Student: The target is a PqqD family protein from Bacteroidales, and the site is a largely helical surface with adjoining loops. The binder is a nanobody, numbered sequentially rather than by an antibody scheme.

Target: MRAKKGFNLRTICGEQIIVAEGKENIDFSNIISMNDTSAFLWEAIAGRDFTADVLADLLTEHYSIDRSTAMADAEQLITQWIEAGIVEESINEGSPHGI

Starting nanobody: EVQLVESGGGLVQPGGSLRLSCAASGRTISNIAMAWYRQAPGKGRELVAGINYLGLTNYADSVKGRFTISRDNAKNTLYLQMNSLRPEDTAVYYCAANAEGFISVGDMREEDFDYWGQGTLVTVSS

Tutor: All structures and binding outcomes here are computed predictions, not measurements. Each mutant is compared with the parent, the best design up to that point, and only an improvement replaces it.

Student: Is Asn52Arg, in the binder's CDR2, harmful or helpful?

Tutor: Very harmful, by the prediction. Asn52 hydrogen-bonds to the target's Asp73, while the mutant has no reliable bound pose. Arginine might seem a natural partner for aspartate, but it is probably too long for a space that asparagine already spans.

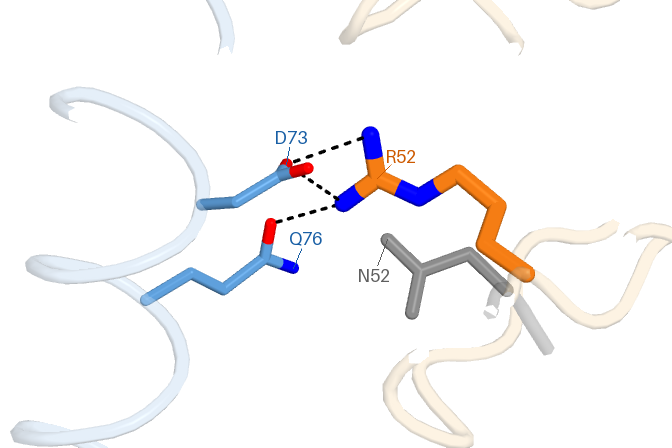
Asn52Arg beside target Asp73 and Gln76, with the old side chain gray, the new one orange and target residues blue. Only one of the repeated predictions is pictured each time, with dashes for its possible hydrogen bonds; a bond that most other predictions lack is treated as absent in the text.

Student: Up, down or flat: binding after Met108Phe in CDR3?

Tutor: Down, in the model. Met108 has no steady contact with the target, so contacts don't explain why the mutant cannot be placed with confidence. A rigid ring may disturb how the loop sits on the nanobody.

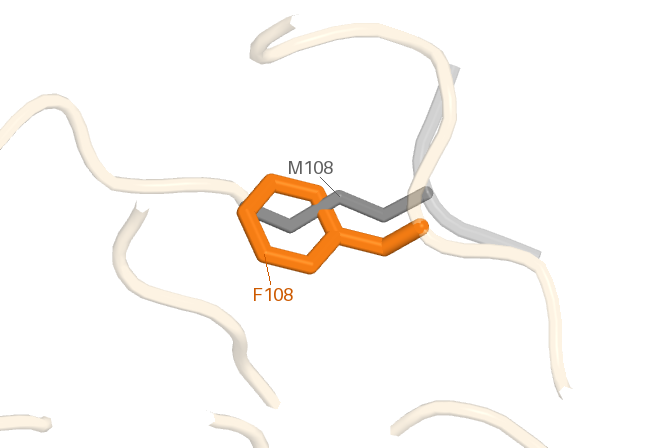
Met108Phe, with no target residue near enough to draw.

Student: Does Val105Ala, also in CDR3, lose or gain affinity?

Tutor: Neither is predicted, so the parent stays. Alanine gives up valine's packing against the target's Gln76 but keeps the backbone hydrogen bond to Asp73. That suggests the main chain matters more here than the side chain.

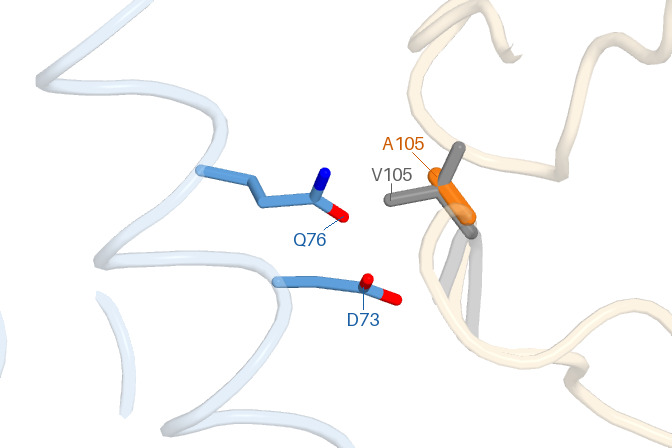
Val105Ala beside target Asp73 and Gln76.

Student: What would you anticipate from Asn31Asp in CDR1 with Glu100Asp and Gly106Leu in CDR3?

Tutor: Essentially no change in predicted binding, and none is kept. Binder position 31 loses its faint contact with the target's Asn35 and Thr37, position 100 has no steady contact either way, and Leu106 gains packing against the target's Gln76. The effects may each be small, or they may cancel.

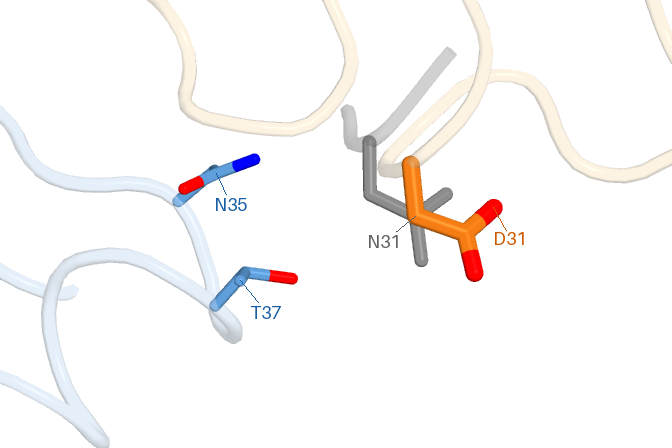
Asn31Asp near target Asn35 and Thr37.

Student: What happens to binding with Tyr53Phe in CDR2, plus Glu100Asn and Ile103Gly in CDR3?

Tutor: It is predicted to decrease, and the pose becomes uncertain. The parent's Tyr53 lies against the target's Thr37, Ile65 and Asp73, hydrogen-bonding to Asp73 and, through its backbone, to Asn35. Phenylalanine lacks the hydroxyl for that Asp73 bond. Glycine could also loosen CDR3, though Ile103 only grazes the target, so the blame cannot be assigned to one edit.

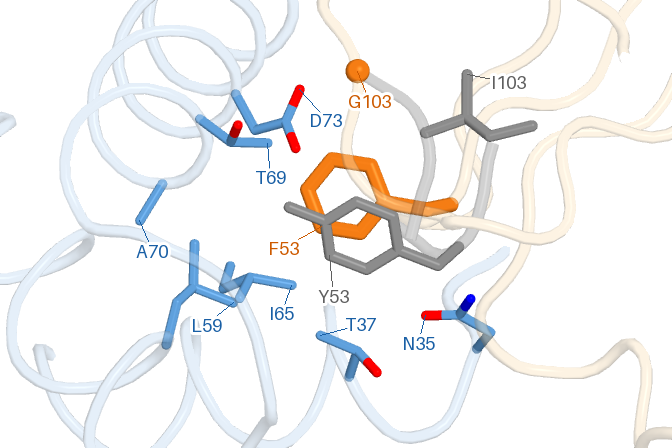
Tyr53Phe and Ile103Gly among target residues including Thr37, Ile65, Thr69 and Asp73.

Student: Is the CDR2 mutant Leu54His a poorer binder than the parent?

Tutor: Yes, it is expected to be far poorer. Leu54 nestles against the target's Thr37, Leu59 and Asp73, with a backbone hydrogen bond to Ser38. Histidine yields no convincing complex, probably because a flat, polar ring fits badly where a branched hydrocarbon sits.

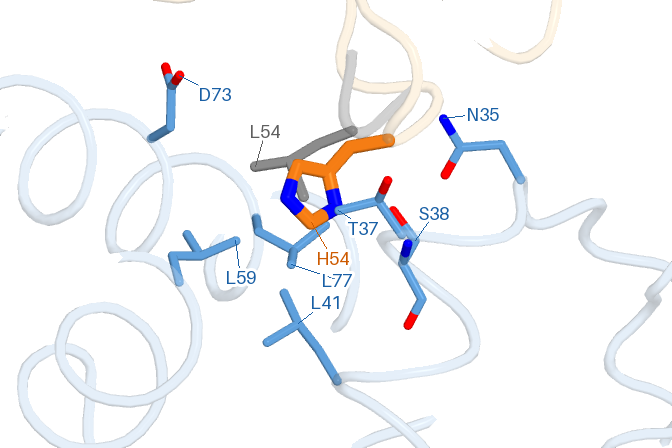
Leu54His laid onto the parent's pose, among target residues including Thr37, Ser38, Leu59 and Asp73.

Student: Is Ser30Asp in CDR1 harmful or helpful?

Tutor: Helpful, according to the prediction, and this mutant becomes the parent. Asp30 keeps serine's backbone hydrogen bond to the target's Asn35, adds packing against that residue, and hydrogen-bonds to the backbone of the target's Asp36. The two aspartates bring like charges close, but the new contacts seem to outweigh the repulsion.

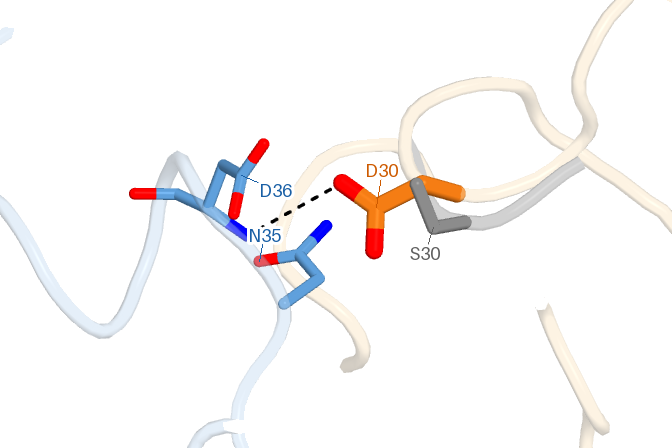
Ser30Asp beside target Asn35 and Asp36.

Student: Does binding go up, down or stay flat after Phe102Val in CDR3?

Tutor: Down, as computed. Phe102 rests on the target's Ser64 and Ile65, whereas valine reaches only Ile65. Elsewhere, the binder's Tyr53 gains contact with the target's Leu59 and Tyr63, but the target's Asp73 loses its hydrogen bonds with binder Asn52 and Val105 and its packing with binder Leu56. The ring may help hold the whole binder in position.

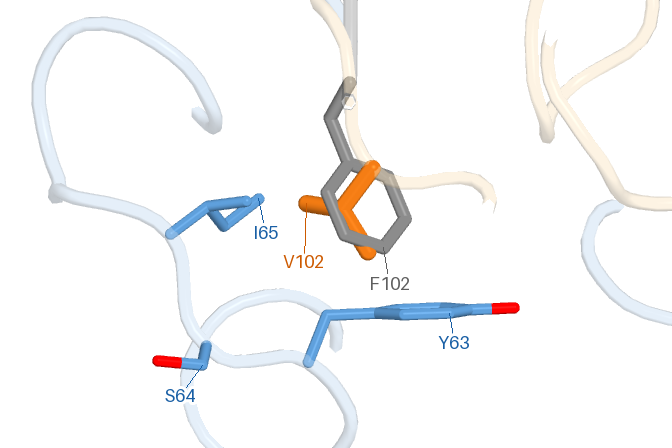
Phe102Val beside target Tyr63, Ser64 and Ile65.

Student: Does Phe102Leu lose or gain affinity relative to the parent?

Tutor: It loses a great deal of predicted affinity, with no dependable pose against the target's Ser64 and Ile65. Both aliphatic replacements fall short, which suggests this loop of the target prefers a broad aromatic face. The contacts don't explain why leucine fares worse than valine.

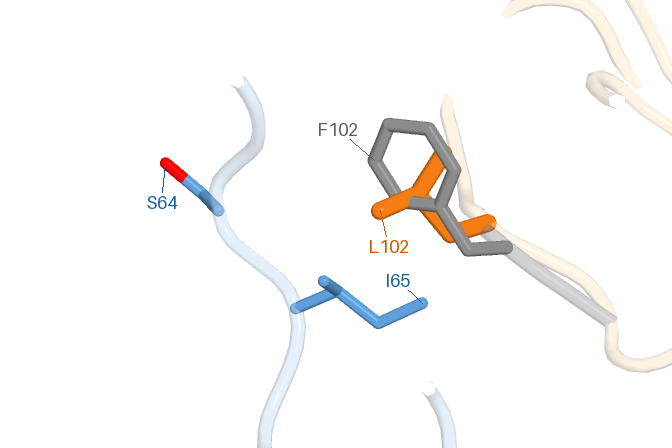
Phe102Leu beside target Ser64 and Ile65.

Student: What would you expect from Tyr53Thr, Leu54Arg and Gly55Glu together in CDR2?

Tutor: A steep decline in modelled binding, without a credible pose. The edits remove the ring lying on the target's Ile65 and Asp73, put a charge where leucine meets the target's Leu59, and add another where glycine skims its Asn35. Any of these could spoil a close fit.

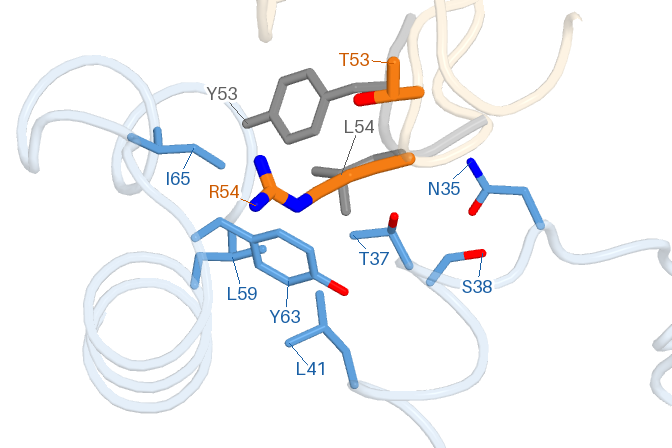
Leu54Arg and Tyr53Thr laid onto the parent's pose, near target residues including Thr37, Leu59 and Ile65.

Student: Suppose I introduce Met34Ala in CDR1 with Gly101Ile and Ile103Gly in CDR3. What happens?

Tutor: Predicted binding decreases, and the binder's placement is unclear. Met34 and Gly101 have no steady target contact, and Ile103 only brushes the target's Asp73. The cost may be indirect, since shrinking an inward-facing residue or moving a glycine can reshape loops.

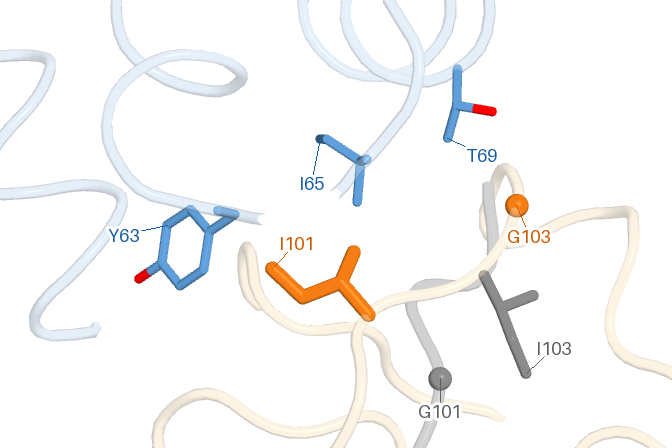
Ile103Gly and Gly101Ile near target Tyr63, Ile65 and Thr69.

Student: Is the CDR3 mutant with Glu100Asp, Ser104Met and Gly106Leu a poorer binder than the parent?

Tutor: No, it is predicted to be far better, and all three edits join Asp30 in the new parent. Met104 trades serine's hydrogen bond to the target's Asp73 for packing against Thr69 and Ala72 on that helix. Leu106 reaches the target's Gln76, while Asp100 makes no steady contact. Covering more of the helix with nonpolar side chains plausibly helps. Glu100Asp and Gly106Leu give no gain in the earlier mutant with Asn31Asp, which points toward Met104, but no mutant tests it alone.

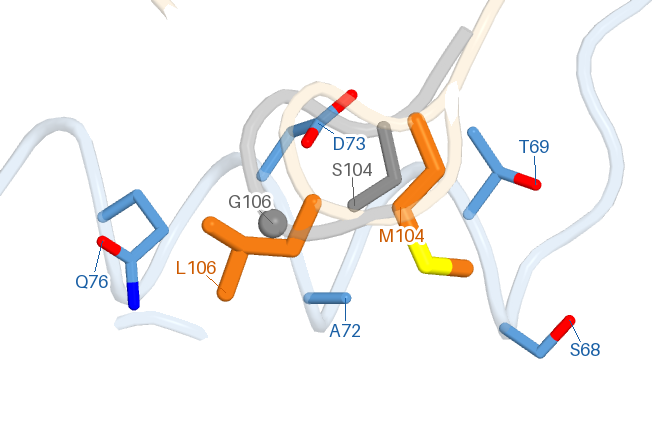
Ser104Met and Gly106Leu along target Ser68, Thr69, Ala72, Asp73 and Gln76.

Student: Is combining Asn31Leu, Tyr53Ala and Leu106Trp, one in each CDR, harmful or helpful?

Tutor: Severely harmful in the prediction, which finds no trustworthy pose. Alanine cannot supply Tyr53's packing against the target's Ile65 or its hydrogen bond to Asp73. Tryptophan may crowd the target's Gln76, and Leu31 puts hydrocarbon near its polar Asn35 and Thr37. These possible costs cannot be separated.

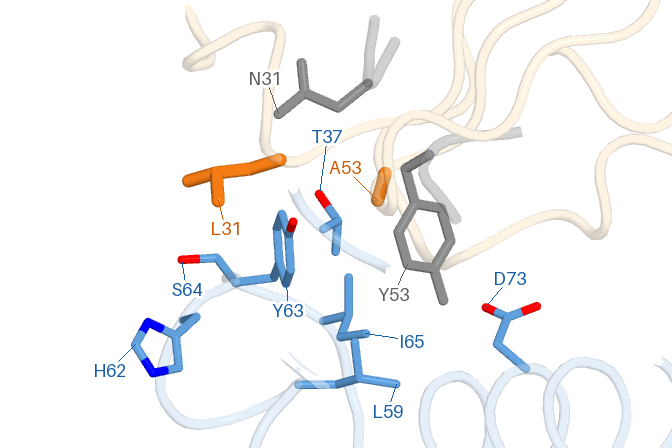
Tyr53Ala and Asn31Leu near target residues including Thr37, Tyr63, Ile65 and Asp73.

Student: Up, down or flat after Leu56Val in CDR2?

Tutor: Sharply down, the model predicts. Leu56 lies along the target's helix against Asp73, Gln76, Leu77 and Gln80, and the mutant has no well-defined pose. Valine is also hydrophobic, but it is shorter and branches nearer the backbone, so it probably cannot fill the same space.

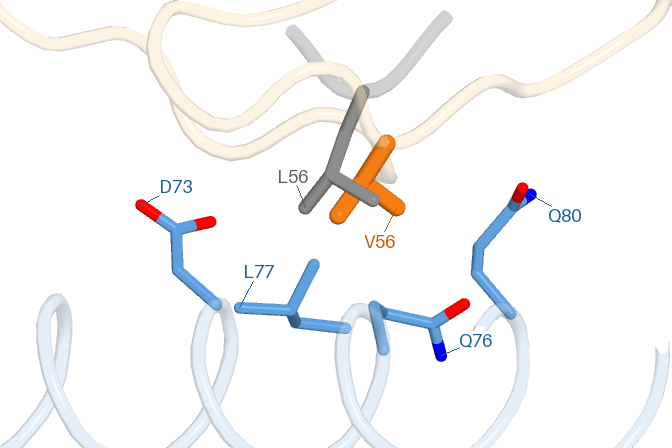
Leu56Val beside target Asp73, Gln76, Leu77 and Gln80.

Student: Does the mutant with Asp30Tyr, Leu56Tyr and Ile103Ser lose or gain affinity?

Tutor: It is predicted to lose heavily, and its contacts cannot be read reliably. Tyr30 removes the carboxylate beside the backbone of the target's Asp36. Tyr56 may be too bulky for leucine's place on the helix, and Ser103 shrinks a residue lightly touching the target's Thr69 and Asp73. Each could contribute.

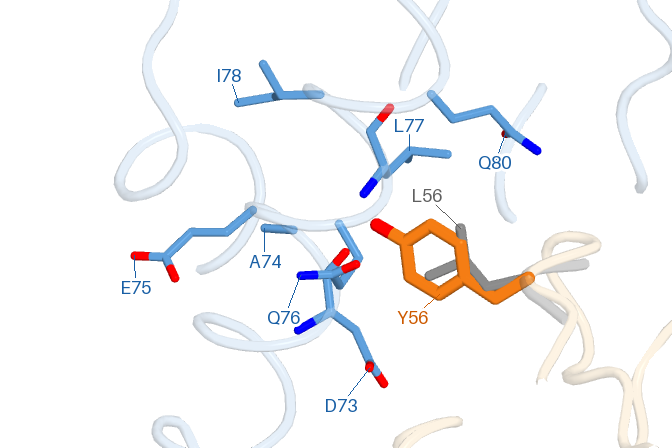
Leu56Tyr laid onto the parent's pose, beside target residues including Asp73, Gln76, Leu77 and Gln80.

Student: What outcome would you anticipate for Asp30Tyr with Tyr53Arg and Leu56Ser?

Tutor: A large decline in computed binding, with no clear docking arrangement. Arginine could in principle pair with the target's Asp73, but it lacks tyrosine's aromatic ring, and serine offers the helix little nonpolar surface. With the binder's Asp30 also gone, no single cause stands out.

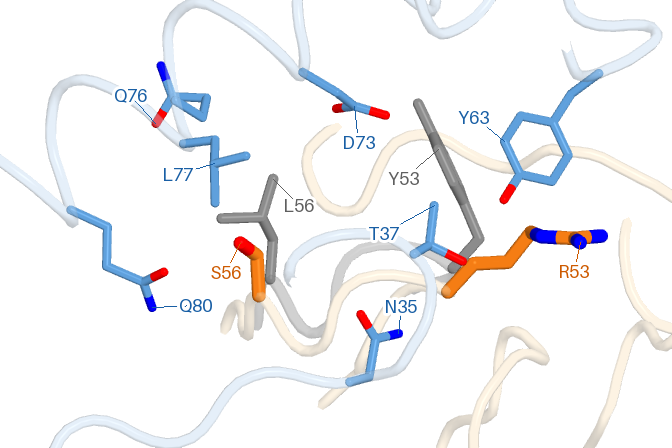
Tyr53Arg and Leu56Ser laid onto the parent's pose, near target residues including Thr37, Asp73 and Leu77.

Student: What happens to binding with Ile103Thr alone?

Tutor: It is predicted to decrease greatly. Both side chains only skim the target's Thr69 and Asp73, and the visible loss is elsewhere, between binder Leu54 and target Ser38. That hardly explains so large a drop. Isoleucine may support the binder's own loops, which would fit the declines in the mutants carrying glycine or serine here.

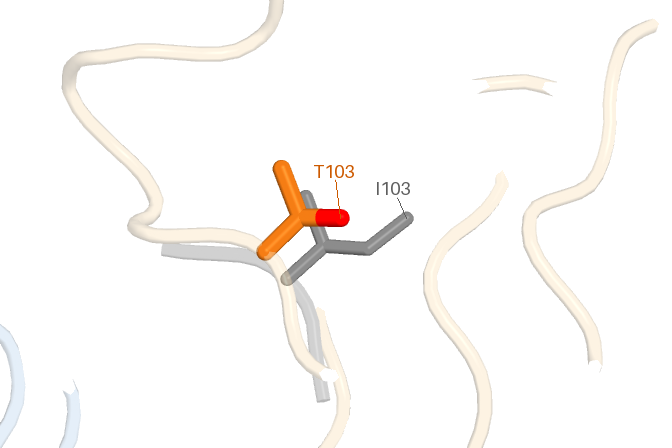
Ile103Thr, with no target residue near enough to draw.

Student: Which design is best overall?

Tutor: The one carrying Ser30Asp, Glu100Asp, Ser104Met and Gly106Leu. It is predicted to bind far better than the start, although confidence in its interface is only moderate.

Its sequence: EVQLVESGGGLVQPGGSLRLSCAASGRTIDNIAMAWYRQAPGKGRELVAGINYLGLTNYADSVKGRFTISRDNAKNTLYLQMNSLRPEDTAVYYCAANADGFIMVLDMREEDFDYWGQGTLVTVSS

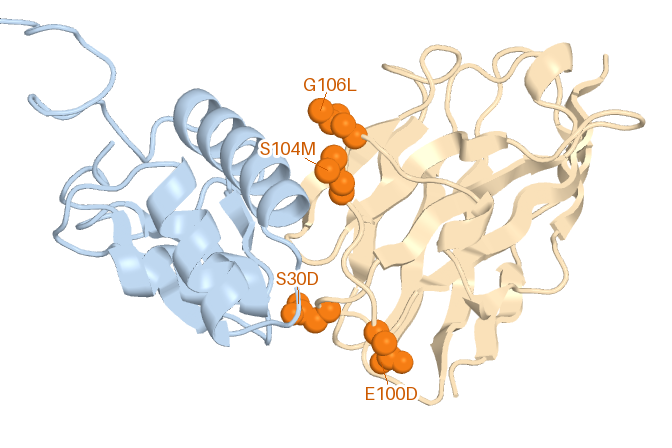
The whole final complex, with the target pale blue, the binder pale orange and side chains that differ from the start as orange spheres.

Student: So what does this target want from a binder?

Tutor: The predictions favor hydrogen bonds to the target's Asp73, surrounded by closely fitted packing. On the binder, Asn52, Tyr53 and the backbone at 105 supply those bonds, with either valine or alanine tolerated at 105. Leucines at 54 and 56 fit against the helices, and an aromatic Phe102 covers the target's loop from Tyr63 to Ile65. Aspartate suits position 30, beside the target's Asn35 and Asp36, while Met104 and Leu106, favored in combination with Asp100, extend the packing along the helix.

The predictions argue against arginine at binder position 52, histidine at 54, and smaller aliphatic substitutes at 56 or 102. Every mutant replacing Tyr53 also falls, though always alongside other edits. They favor keeping Ile103 and Met108 too, since a residue with little target contact is not necessarily free to change.